# Substitutions in a minibinder against 3-dehydroquinate dehydratase

The target is 3-dehydroquinate dehydratase, an enzyme of the shikimate pathway to aromatic amino acids.

Target sequence: MKKYIYIINGPNLNFIGKREIKIYGNKSFNCFYKKLKNKYKKNIKLKYFQTNSESKIINKLYKLNKKNIYGILLNAAAYSHTSLSILDCIKSIKIPVIEIHISNIYKREKIRNISLISKNCKGIIVGFGLLSYDIALYYFCNK

Starting minibinder, 65 residues: GLLTEEEVEKIFSGYNLKELAKEILKVGFLIIENEKYQEYYQKVNKILLKIFERKLEEEEKKEAQ

Co-folded model of the target and the binder:
């Protein structure tokens, strides 16, 4: 039975950075997602959701918790550093969540050095660019 | 004791991609939870990135053939 895995991207993550465009040839995260979905299609059923809204992230996590979802790759963007609500939501669901930051948050604003939500995540991947999604999928997959 | 950067490179160059992914998740928590050694684990993280990227490229080349 194929494992369902969701990518959830938070605010401003519908586009990728200039470095990643050079590698992937397109600034849309949706285009990267389609390549990633095809790359792992023998092992997983990959799904994607992006929103700029904290409440929609929370509602999506609860909706997925009612389903047989094997794992969630969550890039909550700035909400990782501010949202006790997402932290509490992750604690209350049974699906393992891997937190992703594509940039090196430890070299940015001091408030970004701390992830509030990581405490209830299965793991956190920081500063690997779009490769971070491959890393998280290799963790979940037996590829 | 803490491994040197050369020891980290040598040890983890022998890991496959799944083993590397597991180690990267562990190091991610060590960076956050261990203020005393945060800079050390950030250096380990960079080494793991290089190794993972290199091995992924090698695997993708084999699959494209």
């Amino acid at each position: 039975m194929k494992k369902y895995i969701y990518i959830i991207n938070g605010p401003n993550l519908n586009f990728i950075g200039k470095r990643e465009i050079k590698i992937y040839g397109n600034k849309s995260f949706n285009c990267f997602y389609k390549k990633l979905k095809n790359k792992y299609k023998k092992n997983i059923k990959l799904k994607y959701f992006q929103t700029n809204s904290e409440s929609k992230i929370i509602n999506k996590l609860y909706k997925l918790n009612k389903k047989n979802i094997y794992g969630i790759l969550l890039n909550a963007a700035a909400y990782s550093h501010t949202s006790l609500s997402i932290l509490d939501c992750i604690k209350s669901i049974k699906i393992p969540v891997i937190e992703i930051h594509i940039s090196n948050i430890y070299k940015r604003e001091k408030i970004r050095n701390i992830s509030l939500i990581s405490k209830n995540c299965k793991g956190i991947i920081v500063g690997f660019g779009l490769l971070s999604y491959d890393i998280a999928l290799y963790y979940f997959c037996n590829k | 004791g803490l491994l040197t950067e050369e020891e980290v490179e040598k040890i983890f160059s022998g890991y496959n991609l799944k083993e590397l992914a597991k180690e990267i998740l562990k190091v991610g928590f060590l960076i956050i939870e261990n203020e005393k050694y945060q800079e050390y684990y950030q250096k380990v993280n960079k080494i793991l990135l290089k190794i993972f990227e290199r091995k992924l490229e090698e695997e993708e080349k084999k699959e494209a053939q």

The site on the target spans a strand (G123, I124, I125), the loop residue F128 and a helix face (L131, D134, I135, Y138, Y139). Target Y106, K39 and the C-terminal tail (C141 to K143) border it. The binder meets this surface with its second and third helices.

All structures and binding effects described here are computed predictions, and none has been measured. Each variant is made from the working design, the best so far, and compared with it.

## L25V and F29M

In binder helix 2, L25 rests on target I98, G123, I125 and Y139, and F29 on target K122 and G123. The variant ranks higher and becomes the working design. V25 keeps the same partners, while M29 contacts target S118, G123 and I124. Flexible methionine may follow the strand better than a rigid ring, though either substitution could be responsible.

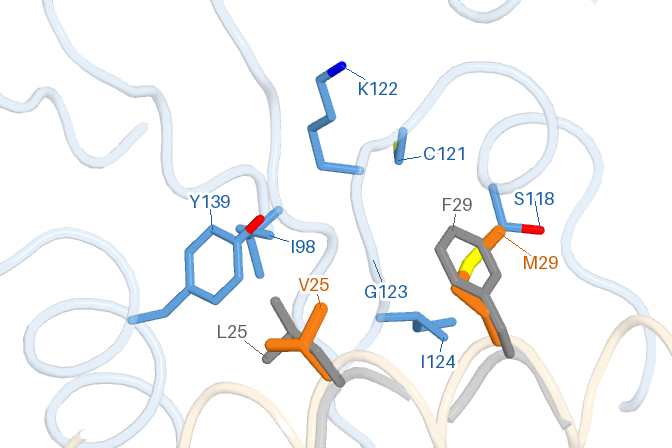
L25V and F29M near target I98, S118, G123, I124 and Y139, with old side chains gray, new ones orange and target residues blue. Here and below, any dashes link polar atoms that lie close in one sampled model; some don't hold up in repeat predictions, and the text doesn't count them.

## K18R and N45D

Binder K18, in helix 2, touches target C141 and N142 and hydrogen-bonds to the C141 backbone. Binder N45, in helix 3, bonds to the backbone of target V126. The pair is predicted to impair binding and is dropped. R18 bonds to target N142 instead, and D45 only grazes target V126. Aspartate lacks asparagine's hydrogen-bond donor, which may account for part of the loss.

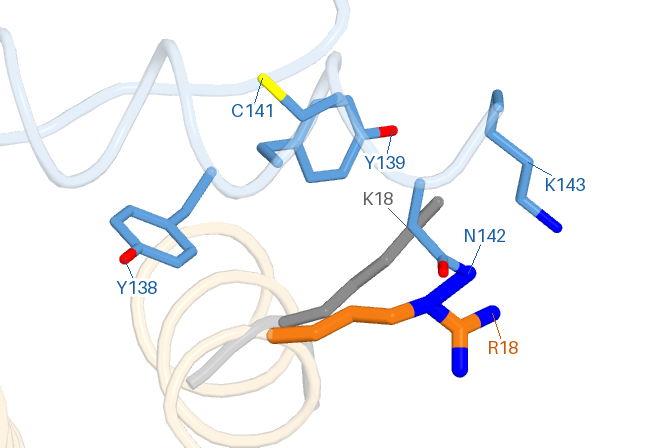
K18R beside target C141, N142 and K143.

## Q38E

Q38, in binder helix 3, lies just within reach of target Y106. Glutamate ranks lower, so glutamine stays. E38 is equally peripheral, and the contacts do not explain the result.

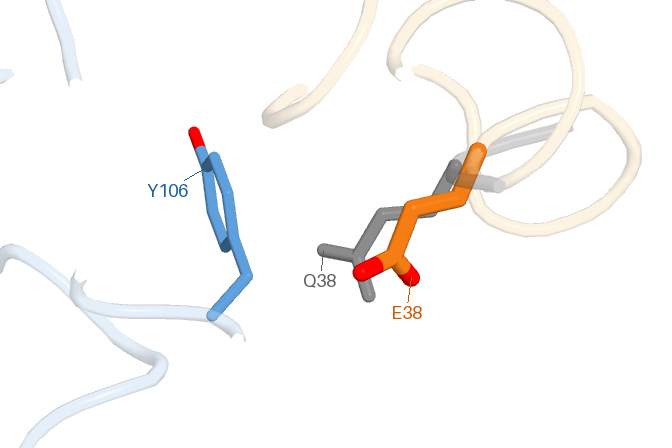
Q38E beside target Y106.

## F52S

F52, in binder helix 3, lies across target L131, D134, I135 and Y138. Serine is predicted to destabilize the complex greatly and is discarded. S52 merely brushes target F128 and I135, and binder K18 and E60 lose a hydrogen bond and a salt bridge, respectively. A small polar side chain probably leaves this largely hydrophobic face uncovered.

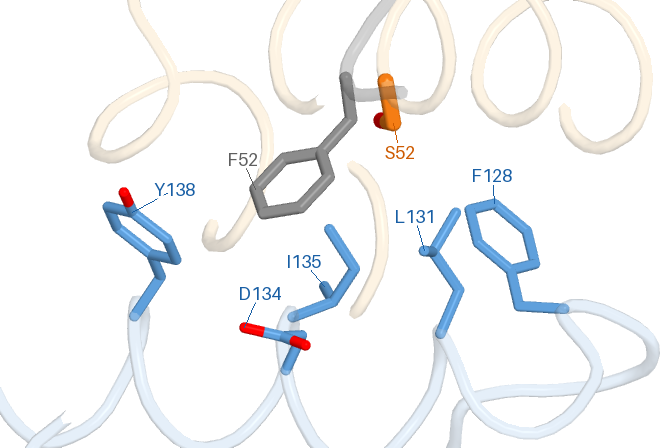
F52S with target F128, L131, D134, I135 and Y138.

## I32L and K61A

I32, in binder helix 2, sits against target Y106 and I124, while K61 in helix 3 has no lasting target contact. Together the substitutions are expected to enhance affinity, and both are kept. L32 has the same partners and A61 stays off the interface, so the contacts offer no clear reason. Leucine's greater preference for helices is one possibility.

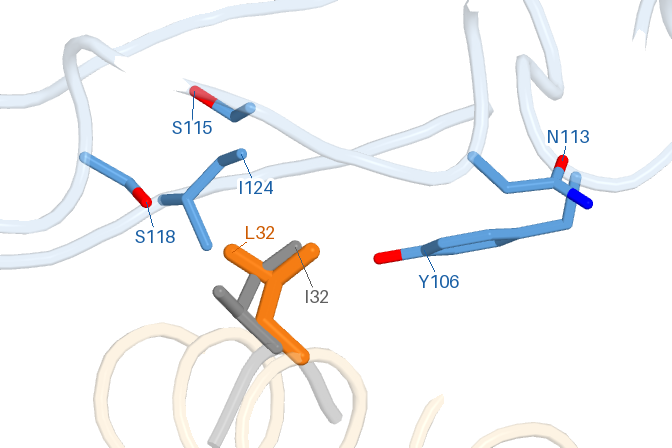
I32L near target Y106 and I124.

## L32F

Binder L32 contacts target Y106 and I124. With phenylalanine the design ranks lower, and leucine remains. F32 keeps those partners and adds target I105, N113, I114 and S115. The ring may crowd this spot, so touching more residues need not mean fitting better.

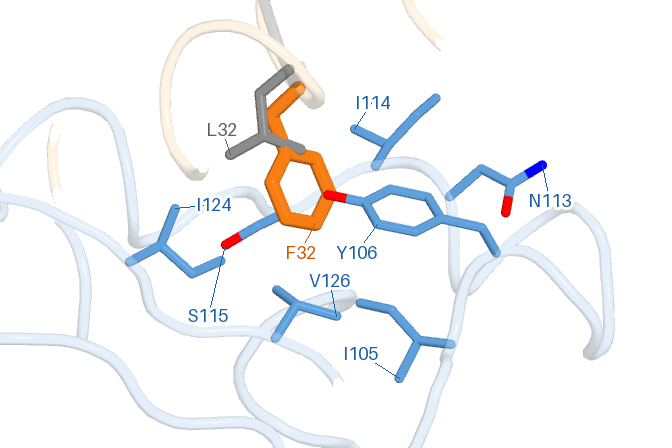
L32F among target I105, Y106, N113, I114, S115 and I124.

## V25W and E53Y

Binder V25 nestles among target I98, G123, I125 and Y139, and E53 in helix 3 leans on target L131. This variant ranks far lower and is set aside. Its placement on the target is too uncertain to assign new contacts. Tryptophan is plausibly too large for valine's space, but E53Y may also contribute.

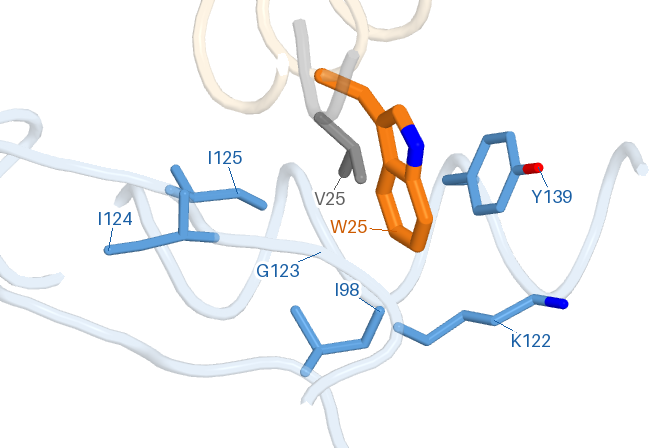
V25W with target I98, G123, I125 and Y139.

## K18S and F52I

Binder K18 bonds to the backbone of target C141, while F52 covers target L131, D134, I135 and Y138. The combination is expected to reduce affinity and is not kept. S18 finds hydrogen bonds to the backbones of target Y138 and K143, but I52 retains only target I135. Lost packing may outweigh the new polar contacts.

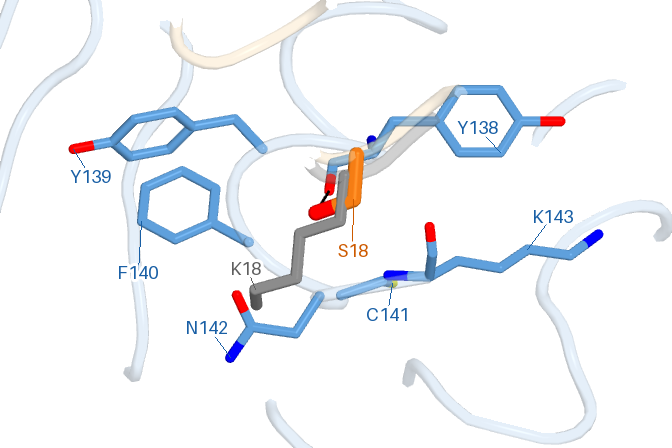
K18S near target Y138, C141, N142 and K143.

## I24Q

I24, in binder helix 2, meets target I125 and I135. Glutamine is predicted to impair binding severely, so isoleucine stays. Q24 touches target F128 and I135, and binder M29 loses target S118. The likely cost is burying a polar amide among side chains that cannot hydrogen-bond to it.

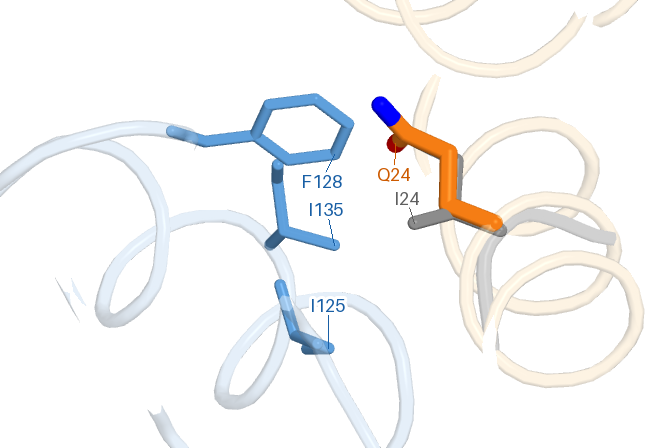
I24Q among target I125, F128 and I135.

## F52L and E60D

Binder F52 spans the target helix face, and E60, farther along helix 3, forms a salt bridge with target K39 near the like-charged target D134. The result ranks far lower, and neither substitution is adopted. L52 reaches only target I135, and D60 has no stable partner. Both replacements keep their chemical class but seem to lack the reach.

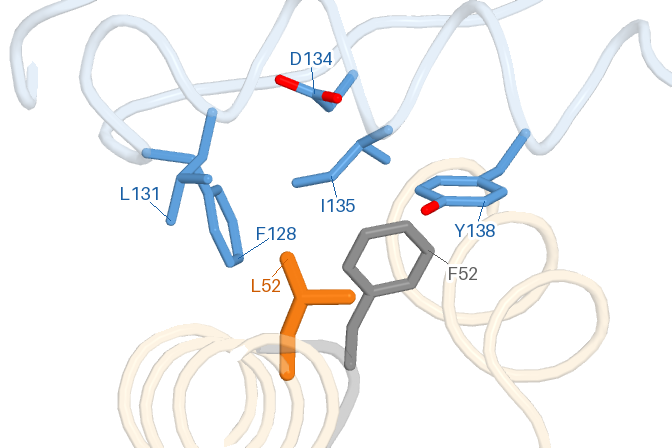
F52L with target L131, D134, I135 and Y138.

## K46Y and F52M

K46, in binder helix 3, holds its positive charge near target K107, and F52 again contacts target L131, D134, I135 and Y138. The pair is expected to reduce affinity sharply and is rejected. Y46 removes the like-charge pairing but gains no consistent contact, and M52 keeps only target I135 and Y138. Any electrostatic relief is probably outweighed by losing the ring at 52.

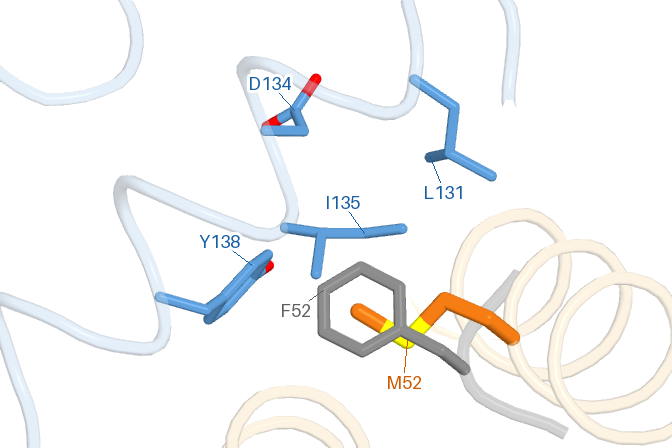
F52M beside target L131, D134, I135 and Y138.

## K18Q

Binder K18 touches target C141 and bonds to its backbone. Glutamine is predicted to stabilize the complex and joins the working design. Q18 hydrogen-bonds to both target N142 and the backbone of target Y138, and binder E63 regains a salt bridge with target K143. An amide can both donate and accept hydrogen bonds, which may suit this polar edge.

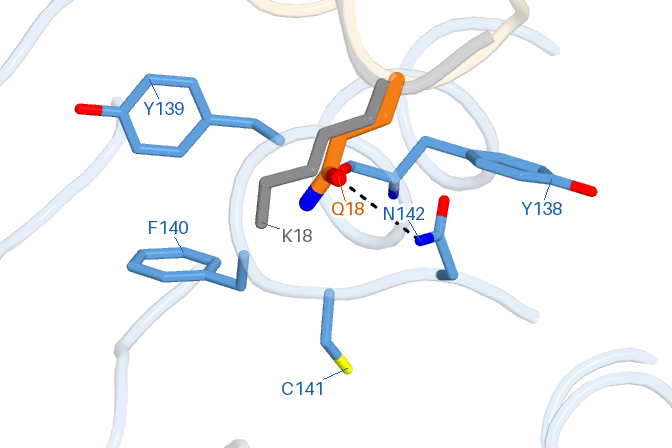
K18Q near target Y138, C141 and N142.

## F52Y

This substitution adds a hydroxyl to the binder ring lying on target L131, D134, I135 and Y138. It ranks far lower, and phenylalanine is retained. Y52 contacts only target L131 and I135. Binder Q18 loses its bond to target Y138, and binder A21 loses target I135 and Y138. There may be no room for the hydroxyl without shifting the neighboring interface.

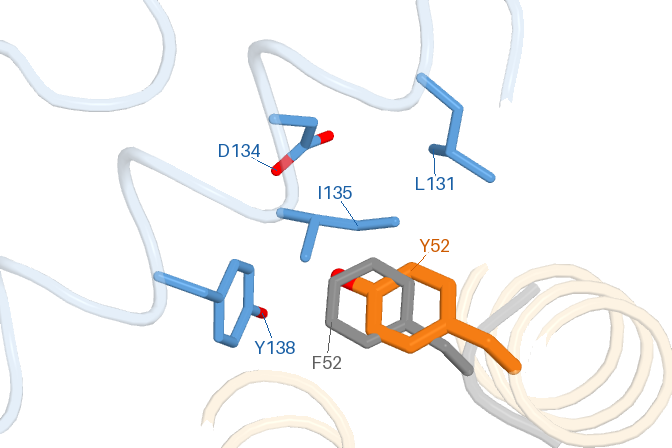
F52Y against target L131, D134, I135 and Y138.

## K46Q and L49F

In binder helix 3, K46 sits near target K107 and L49 touches target F128. The variant is predicted to improve binding, and both substitutions carry forward. Q46 skims target F128, while F49 spreads over target F128, L131 and I135. Binder I24, V25 and F52 lose target I125, I98 and L131, respectively. Reduced repulsion and broader aromatic packing could each help, but their effects are not separated.

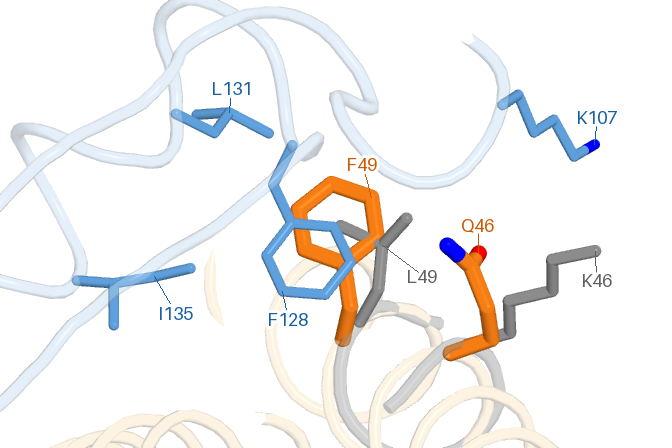
L49F and K46Q with target K107, F128, L131 and I135.

## Q46M

Binder Q46 makes only glancing contact with target F128. Methionine ranks about the same, so the working design keeps glutamine. M46 settles against target F128, but this extra packing appears to add little.

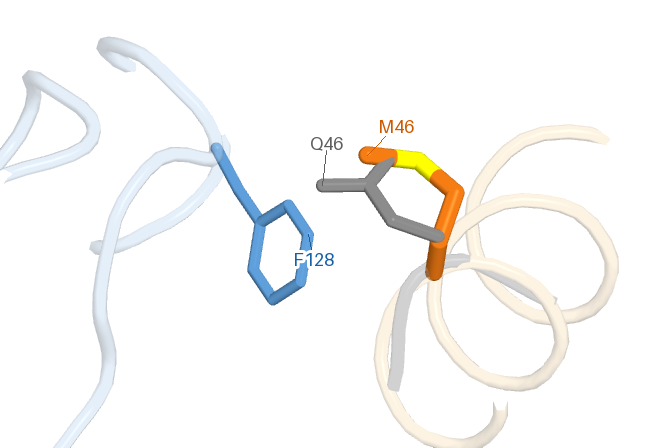
Q46M beside target F128.

## K22Q and N45L

K22, in binder helix 2, lies along target Y139, and N45 now rests on target F128. The substitutions are predicted to destabilize the complex and are dropped. Both new residues keep those partners, but binder Q18 loses its bond to target Y138 and binder I24 loses target F128. The cost may be indirect and cannot be assigned to either substitution.

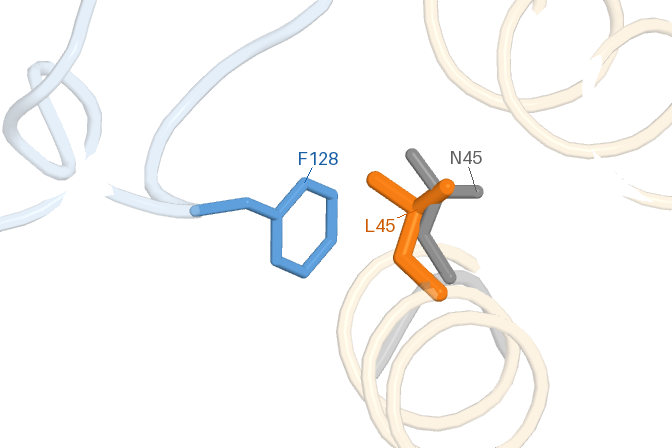
N45L beside target F128.

## I24F and L56R

Binder I24 contacts target F128 and I135, and L56 in helix 3 contacts target D134. The pair ranks far lower and is discarded. F24 keeps its partners, while R56 touches target L131 and brings positive charge near target K39. Binder V25 loses target G123 and I125. Repulsion at 56, or bulk at 24 lifting helix 2 off the strand, could explain the drop.

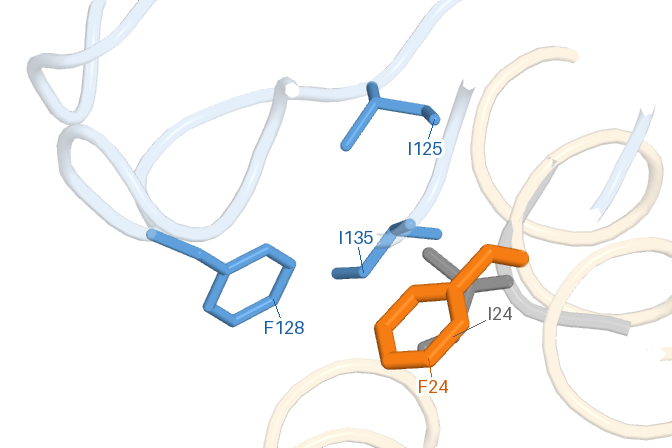
I24F among target I125, F128 and I135.

## Q18Y

Binder Q18 hydrogen-bonds to target N142 and the backbone of target Y138. Tyrosine is expected to reduce affinity, so glutamine stays. Y18 lies against target Y138, C141 and N142 without those bonds, and binder E63 loses its salt bridge. Packing alone seems a poor replacement for the amide's polar contacts.

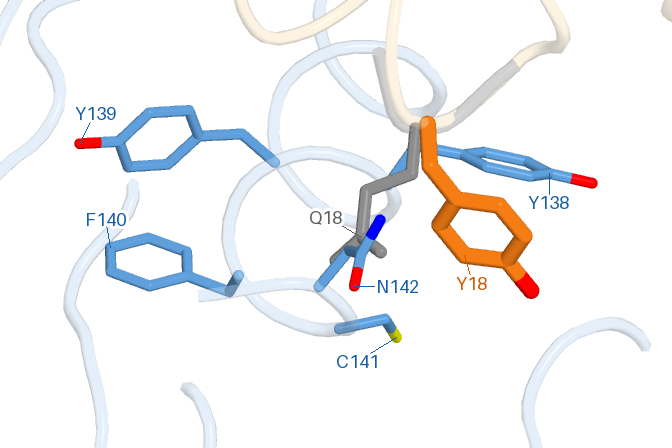
Q18Y near target Y138, C141 and N142.

## Q46F

Binder Q46 still scarcely reaches target F128. Phenylalanine leaves the ranking essentially unchanged and is not adopted. F46 makes equally slight contact, suggesting that this position tolerates varied neutral side chains.

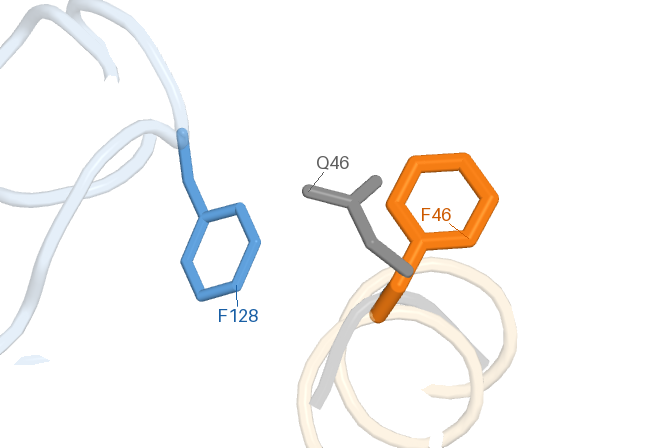
Q46F beside target F128.

## The resulting design

The best design carries K18Q, L25V, F29M, I32L, K46Q, L49F and K61A. It ranks far higher than the start, and its interface is predicted with confidence.

Final sequence: GLLTEEEVEKIFSGYNLQELAKEIVKVGMLILENEKYQEYYQKVNQILFKIFERKLEEEEAKEAQ

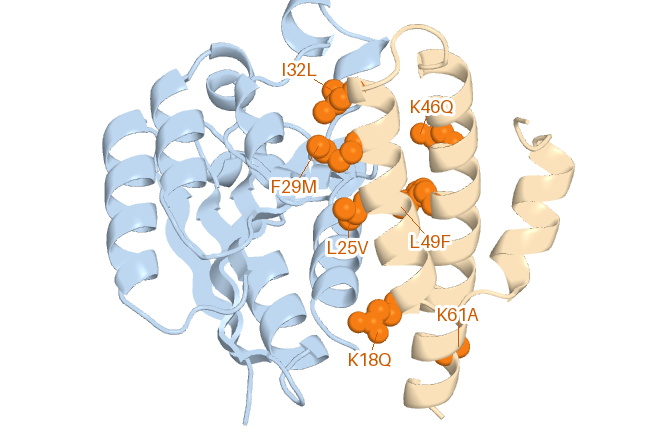
The whole final complex, with the target pale blue, the binder pale orange and side chains that differ from the start as orange spheres.

## What this target wants from a binder

The predictions favor a closely fitted hydrophobic core, with binder F52 on target D134, I135 and Y138. Serine or tyrosine alone at 52 ranks far lower, and every paired variant with isoleucine, leucine or methionine there also falls behind. Binder F49, favored together with Q46, extends the aromatic surface over target F128 and L131.

Along binder helix 2, the predictions favor moderately sized nonpolar residues: I24 on target F128 and I135, V25 and M29 on the strand, and L32 against target Y106 and I124. Glutamine at 24 and phenylalanine at 32 are disfavored. Large rings at 24 and 25 also look risky, though that evidence comes from paired substitutions.

At the rim, the predictions favor glutamine at binder position 18, bonding to target N142 and the Y138 backbone. Binder E60 and E63 retain salt bridges with target K39 and K143, and position 46 accepts glutamine, methionine or phenylalanine about equally. Glutamate at 38 is disfavored. More tentatively, the predictions argue against replacing binder N45, shortening binder E60 or placing positive charge near target K39 and K107.